An arginine projects from a helix of the regulatory protein Spx from Opitutae, offering a positive charge beside a run of nonpolar side chains. This helix, with a second helix and a nearby glycine-containing loop, makes up much of the site for a nanobody binder. All structures and effects described here come from computational prediction, and none is measured.

Target sequence: MSALTFYAHPKCSTCQKARDWLQRHGLAVIEKDIRTTPPSLAELRVMLQGQGGELRRLGNSSGIEYRALGLSAKLATMPEADFLRQLAGNGMLVKRPFLLGAGVALVGFREPAWAAALLKP

Starting binder: QVQLQESGGGLVQAGGSLRLSCAASGSISSIYDMGWYRQAPGKQRELVAAISSDGRIDYANSVKGRFTISRDNAANTVYLQMNSLKPEDTAVYYCNVLILYRRFDYTDYWGQGTQVTVSS

Computed backbone of the complex, before any changes:
């Protein structure tokens, strides 16, 4: 059975809601601290495909470091590879929670979307 | 199950060259991405170079023009040719292989790491 990998920030309330939701539904994950173990470039590319190729969906646009780098303004002209490389090098730039694997690609916790992807009828 | 065998690290003088290899063996059945990451003491792991199954190549800015990534698909092996080495390149280098079985159904594998030390 393929693993679900859950990149989360331990102090993020949205991540805690997602963690509790996963536990309540008996969904096992491999949890990684996004601060110290950002998603790999390969994982970011898989997630990008799951987000319809929309780079901005992968970015933690409200984050202090993200805003300090001006990435929202730069994204319109930044090559895809450059943006993903920055995310792979600094997990504080990555939108969280970040859940990938077992046929699932989800970023940000939205309960209806997570239920639709993870709970089979 | 997939095993990764890294080789090629060691001690080298600044300006020198090393070639890292990472061979993947075991039950490999689908499309995969391969790459190299490094981690120096007290620093976060960072991408060095990656090569995808569709031919995309990415380098960290700090290594562009000095390092070359390549792969041998028949041998499931990724290589990193490191030229013009600098003391700042000193780190443990980790091979990463991501095997994608189908859409979003993947497993990633990490090597044990190989030390590269560049003396001044």
């Amino acid at each position: 059975m393929s693993a679900l990998t859950f990149y989360a920030h331990p102090k993020c309330s949205t991540c805690q809601k997602a963690r509790d939701w996963l536990q309540r539904h008996g969904l096992a994950v491999i949890e990684k601290d996004i601060r110290t173990t950002p998603p790999s470039l390969a994982e970011l590319r898989v997630m990008l495909q799951g987000q319809g190729g929309e780079l901005r969906r992968l970015g933690n646009s409200s984050g202090i470091e993200y805003r300090a780098l001006g990435l929202s303004a730069k994204l319109a002209t930044m090559p895809e590879a450059d943006f993903l490389r920055q995310l792979a090098g600094n997990g504080m730039l990555v939108k969280r929670p970040f859940l990938l694997g077992a046929g699932v690609a989800l970023v940000g916790f939205r309960e209806p979307a997570w239920a639709a992807a993870l709970l089979k009828p | 199950q997939v095993q990764l065998q890294e080789s090629g690290g060691g001690l080298v003088q600044a300006g020198g060259s090393l070639r890292l290899s990472c061979a993947a063996s075991g039950s490999i059945s689908s499309i995969y991405d391969m790459g190299w990451y490094r981690q120096a003491p007290g620093k976060q792991r960072e991408l060095v170079a990656a090569i995808s199954s569709d031919g995309r190549i990415d380098y960290a800015n700090s290594v562009k023009g000095r390092f070359t990534i390549s792969r041998d698909n028949a041998a499931n092996t990724v290589y990193l040719q490191m030229n013009s080495l600098k003391p700042e390149d000193t780190a443990v280098y980790y091979c990463n292989v991501l095997i994608l079985y189908r859409r979003f159904d993947y497993t990633d594998y990490w090597g044990q790491g190989t030390q590269v030390t560049v003396s001044s």

Residues are numbered sequentially along each chain, not by an antibody scheme. The starting binder is the first running best.

## F104->R

Where does the F104->R variant land relative to the running best? Far below it, by prediction. In CDR3, binder F104 lies against target Q49, G50, G103, V104 and A105, and its backbone hydrogen-bonds to those of A102 and G103. With arginine, the binder cannot be placed reliably. A flexible, charged side chain probably suits this uncharged patch less well than a flat ring.

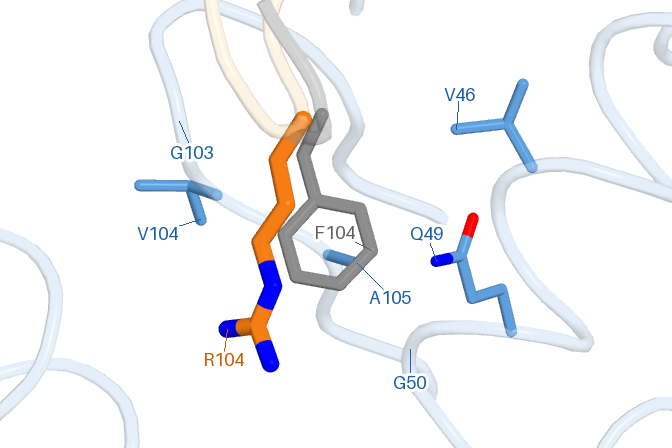
F104->R overlaid on the earlier pose near target Q49, G50 and V104, with the old side chain gray, the new one orange and target residues blue. Each close-up shows one of several predicted models, with close polar atoms joined by dashes; the description keeps to bonds found in a majority of the models.

## D105->H

Is D105->H favourable or unfavourable for binding? It is predicted to be strongly unfavourable. Binder D105 hydrogen-bonds to target S2, and the histidine variant has no dependable binding position. Histidine can form hydrogen bonds too, so the aspartate's shape or charge may be what matters.

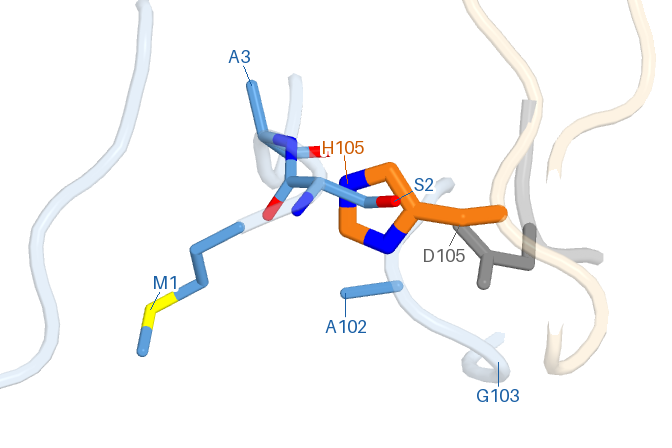
D105->H overlaid on the earlier pose, with target S2, A102 and G103.

## S52->T

Does S52->T affect how the binder binds the target? It seems to: predicted binding weakens sharply. Either residue at this CDR2 position only grazes target R45. Elsewhere, two hydrogen bonds disappear, from binder R45 to the target P38 backbone and from the binder Y59 backbone to target R85. The added methyl may shift the binder, though the local contacts do not explain the loss.

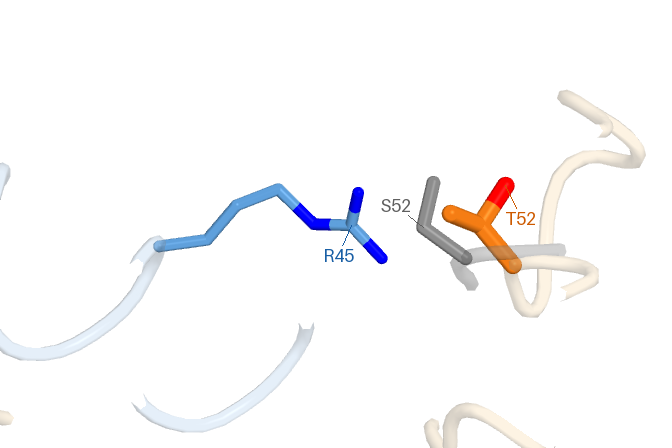
S52->T with target R45.

## D58->N

If D58->N goes into the binder, is the complex more or less stable? More stable, as modelled. Binder D58, in CDR2, rests on target L41 and forms a salt bridge with R85. Asparagine rests on both and hydrogen-bonds to R85 and the A81 backbone, while binder Y32 gains packing and a hydrogen bond with target R45. An amide can donate as well as accept hydrogen bonds, which may outweigh the lost charge pair. This variant becomes the running best.

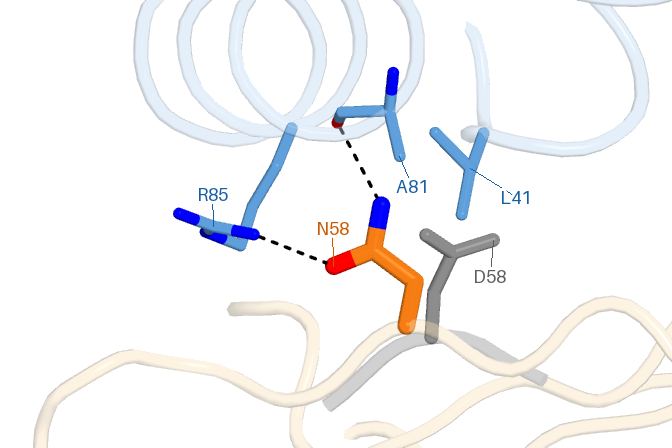
D58->N with target L41, A81 and R85.

## L98->F and R103->K

Do L98->F and R103->K leave binding intact? Yes, and they are predicted to improve it. Binder F98 covers target A42, E43 and V46, as leucine did. Binder R103 brushes target Q49 and G103, and lysine brushes only G103. Binder Q44 trades a hydrogen bond to the target R35 backbone for one to N90 and packs against both, while binder Y32 loses its packing with target V46 and binder R56 its salt bridge with target E80.

The ring may cover the helix more fully, but neither substitution can be credited alone. Both are carried forward.

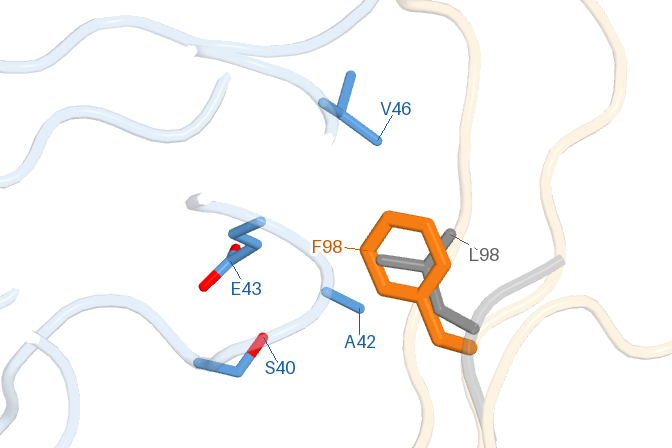
L98->F with target A42, E43 and V46.

## Y32->E and F98->S

Do Y32->E and F98->S raise binding? They don't; computed binding falls steeply. In the running best, binder Y32 skims target A42, R45, V46 and Q49, while binder F98 presses against the same helix. The variant yields no trustworthy complex. Lost nonpolar coverage is a plausible cause, although the added charge could also contribute.

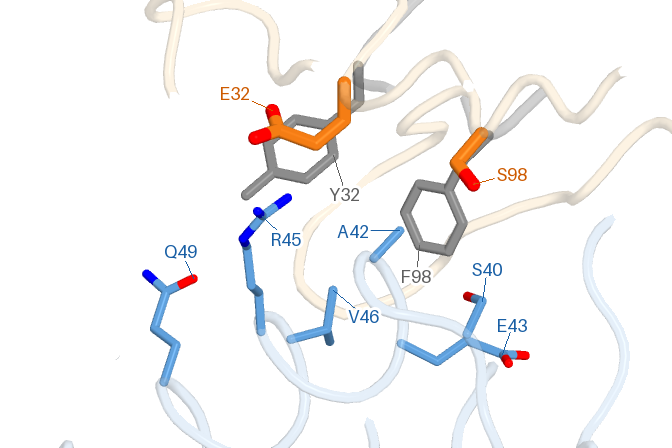
Y32->E and F98->S with target A42, E43, R45 and V46.

## N58->H and F104->L

Where does the variant with N58->H and F104->L land relative to the running best? The prediction puts it far below. Binder N58 lies against target L41 and R85, and binder F104 reaches target V46 as well as its original partners. The variant's placement is uncertain. Leucine may be an inadequate stand-in for the ring, but histidine could also be responsible.

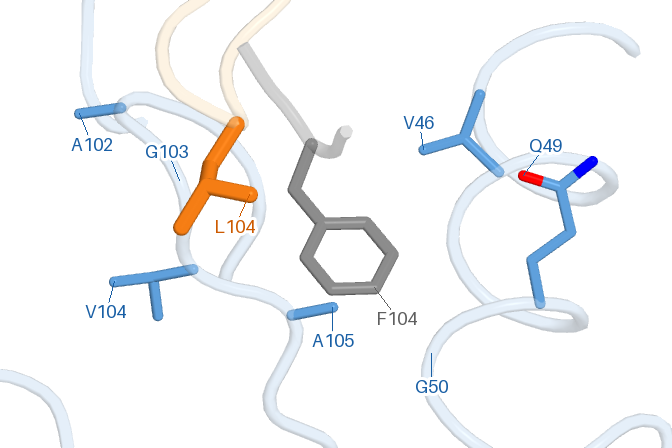
F104->L overlaid on the earlier pose, with target V46, Q49 and V104.

## S52->Y and F98->E

Are S52->Y and F98->E favourable or unfavourable for binding? Very unfavourable, according to the model, which finds no convincing arrangement. Glutamate would put a negative charge where binder F98 meets target E43, and tyrosine adds bulk where binder S52 just reaches target R45. Either repulsion or crowding could explain the result.

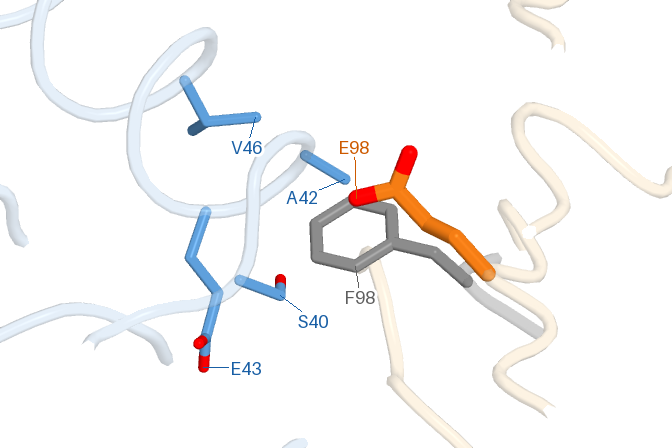
F98->E overlaid on the earlier pose, with target A42, E43 and V46.

## T107->S

Does T107->S affect predicted binding? It doesn't appear to. Binder T107 has only a glancing contact with target S2, and serine makes no consistent contact, although binder L100 now meets target V46. The threonine methyl seems to contribute little. The running best keeps T107.

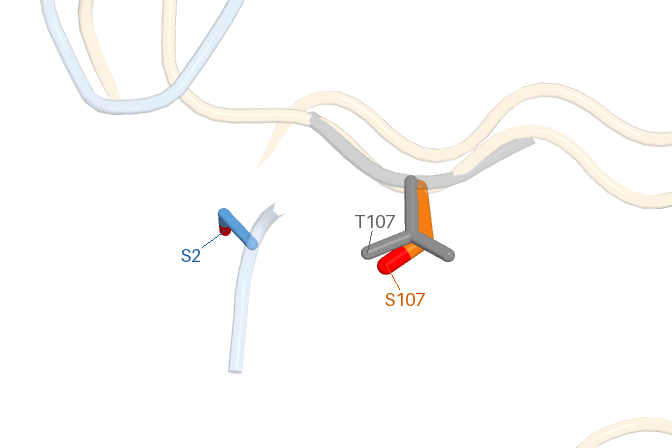
T107->S with target S2.

## F104->Q and Y106->G

With F104->Q and Y106->G, is the complex more or less stable? It is expected to be much less stable. Binder Y106 hydrogen-bonds to target E43 and lies against E43, L100 and G101, so, like binder F104, it spans the helix and the loop region. Without these rings, no reliable pose emerges. Lost packing and a more flexible CDR3 may both contribute.

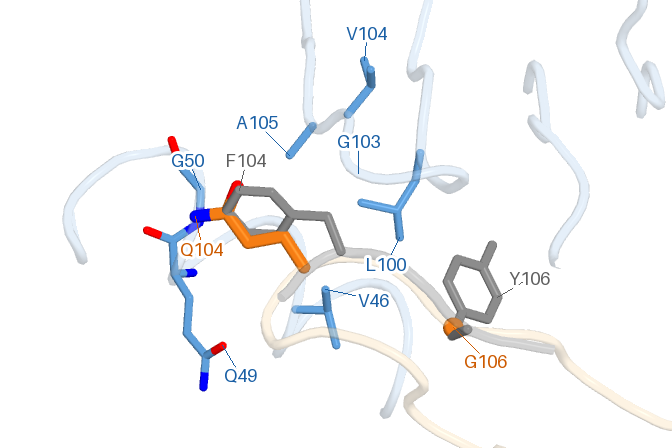
F104->Q and Y106->G overlaid on the earlier pose, with target V46, L100 and V104.

## F98->W

Does F98->W leave binding intact? No, it severely impairs predicted binding. Binder F98 fits against target A42, E43 and V46, whereas the tryptophan variant cannot be positioned with confidence. Both residues are aromatic, which suggests that the larger double ring does not fit.

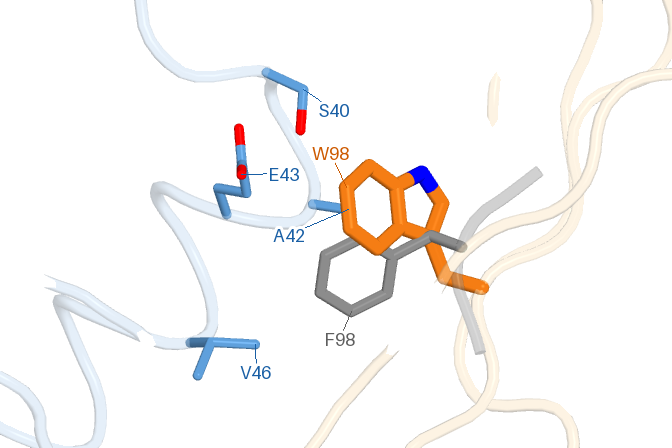
F98->W with target A42, E43 and V46.

## F104->S

Does F104->S raise binding? It doesn't; it greatly lowers modelled binding and leaves the pose unresolved. Serine could in principle keep the backbone hydrogen bonds to target A102 and G103, but it is too small to cover the patch around V46, G50 and V104. The side chain's packing therefore seems necessary.

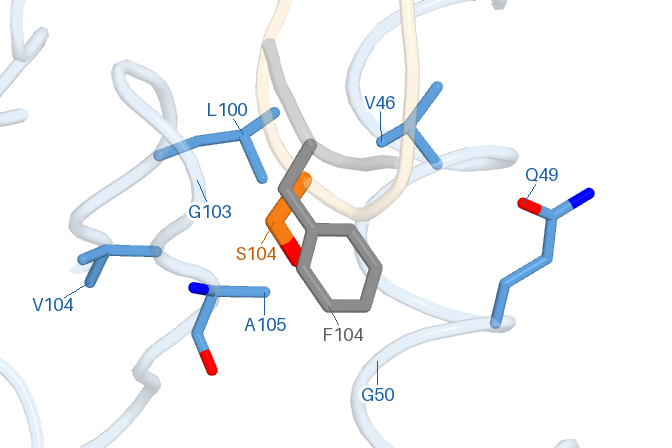
F104->S overlaid on the earlier pose, with target V46, G50 and V104.

## N58->F and F104->E

Where do N58->F and F104->E put the design relative to the running best? Far below it in the prediction, with no credible placement. Phenylalanine removes the binder's amide beside target R85, and glutamate brings charge to the patch around target V104. The loss fits the earlier substitutions of binder F104, so it says little about position 58.

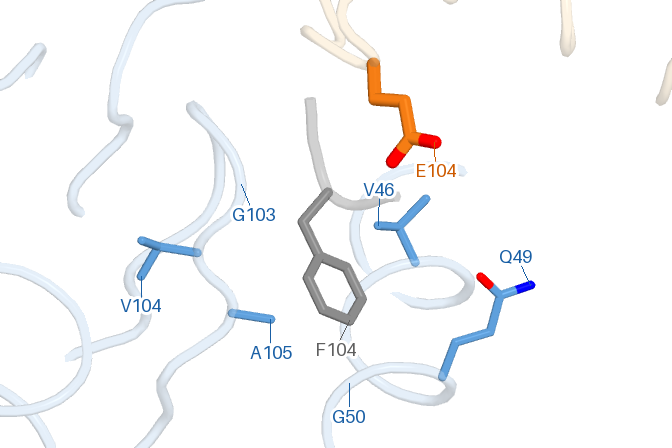
F104->E overlaid on the earlier pose, with target Q49, G50 and V104.

## S52->N and F104->S

Are S52->N and F104->S favourable or unfavourable for binding? They are computed to be highly unfavourable, and the complex is again poorly defined. F104->S alone already causes a large loss. Asparagine, replacing a serine that scarcely reaches target R45, does not rescue it, and its own effect is unknown.

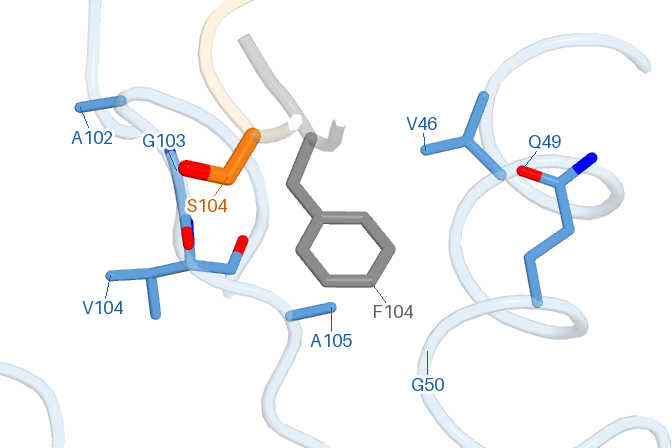
F104->S overlaid on the earlier pose, with target A102, G103 and V104.

## F98->H

Does F98->H affect how the binder binds the target? It seems to: predicted binding is much weaker, and the new contacts cannot be trusted. Histidine keeps a flat ring but is smaller and more polar than binder F98, probably a poor match for target A42 and V46 despite the nearby E43.

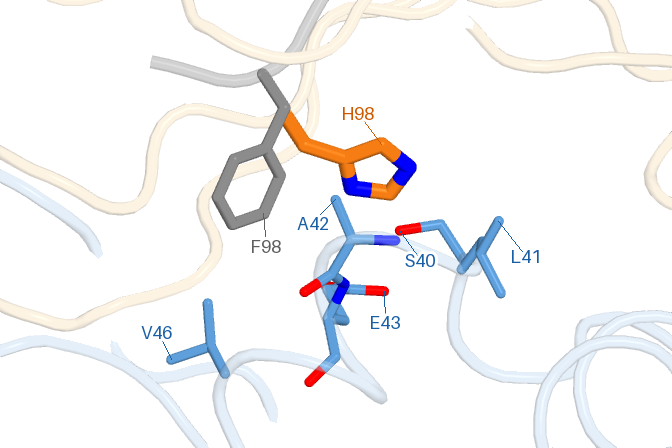
F98->H overlaid on the earlier pose, with target A42, E43 and V46.

## D33->E

If D33->E goes into the binder, is the complex more or less stable? More stable, by prediction. Binder D33, in CDR1, rests on target A42 and forms a salt bridge with target R45. Glutamate keeps both contacts and adds a hydrogen bond to the A42 backbone, while binder Y32 regains its packing with target V46. The extra methylene plausibly gives the same charge a better reach. This variant becomes the running best.

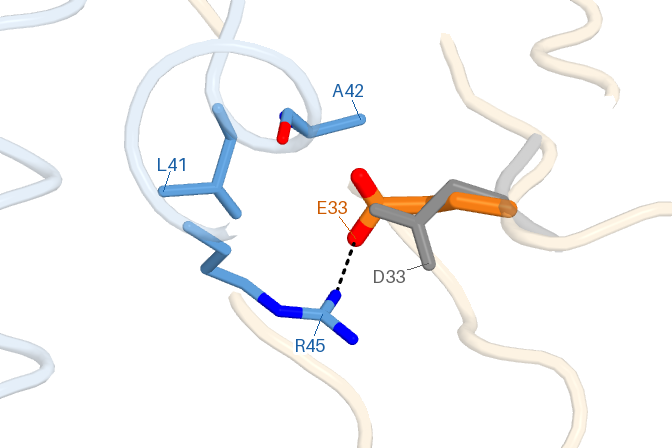
D33->E with target L41, A42 and R45.

## The resulting design

The best design overall carries D33->E, D58->N, L98->F and R103->K. It is predicted to be far better than the start, and its interface is modelled with confidence.

Final binder: QVQLQESGGGLVQAGGSLRLSCAASGSISSIYEMGWYRQAPGKQRELVAAISSDGRINYANSVKGRFTISRDNAANTVYLQMNSLKPEDTAVYYCNVFILYRKFDYTDYWGQGTQVTVSS

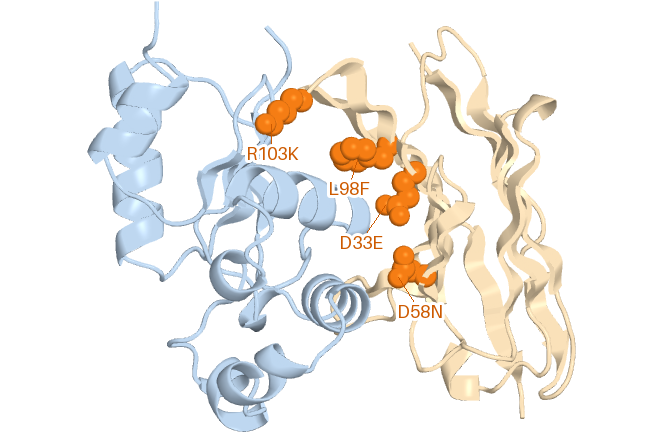
The final complex, with the target pale blue, the binder pale orange and the side chains that differ from the start as orange spheres.

Against this target, the predictions favour phenylalanine at binder position 104, between the helix and the loop, and at 98, over target A42, E43 and V46, although the gain at 98 comes paired with K103. They favour glutamate at binder 33, facing target R45, and a neutral amide at binder 58, facing target R85. They also support keeping a small serine at binder 52 and aspartate at binder 105, beside target S2. Binder Y32, Y106 and framework residues Y37, Q44, R45 and L47 supply further contacts, but none is tested alone.

The predictions argue against charged or small polar residues at binder 104, a larger or more polar ring at 98, histidine at 105, and even one added methyl at 52.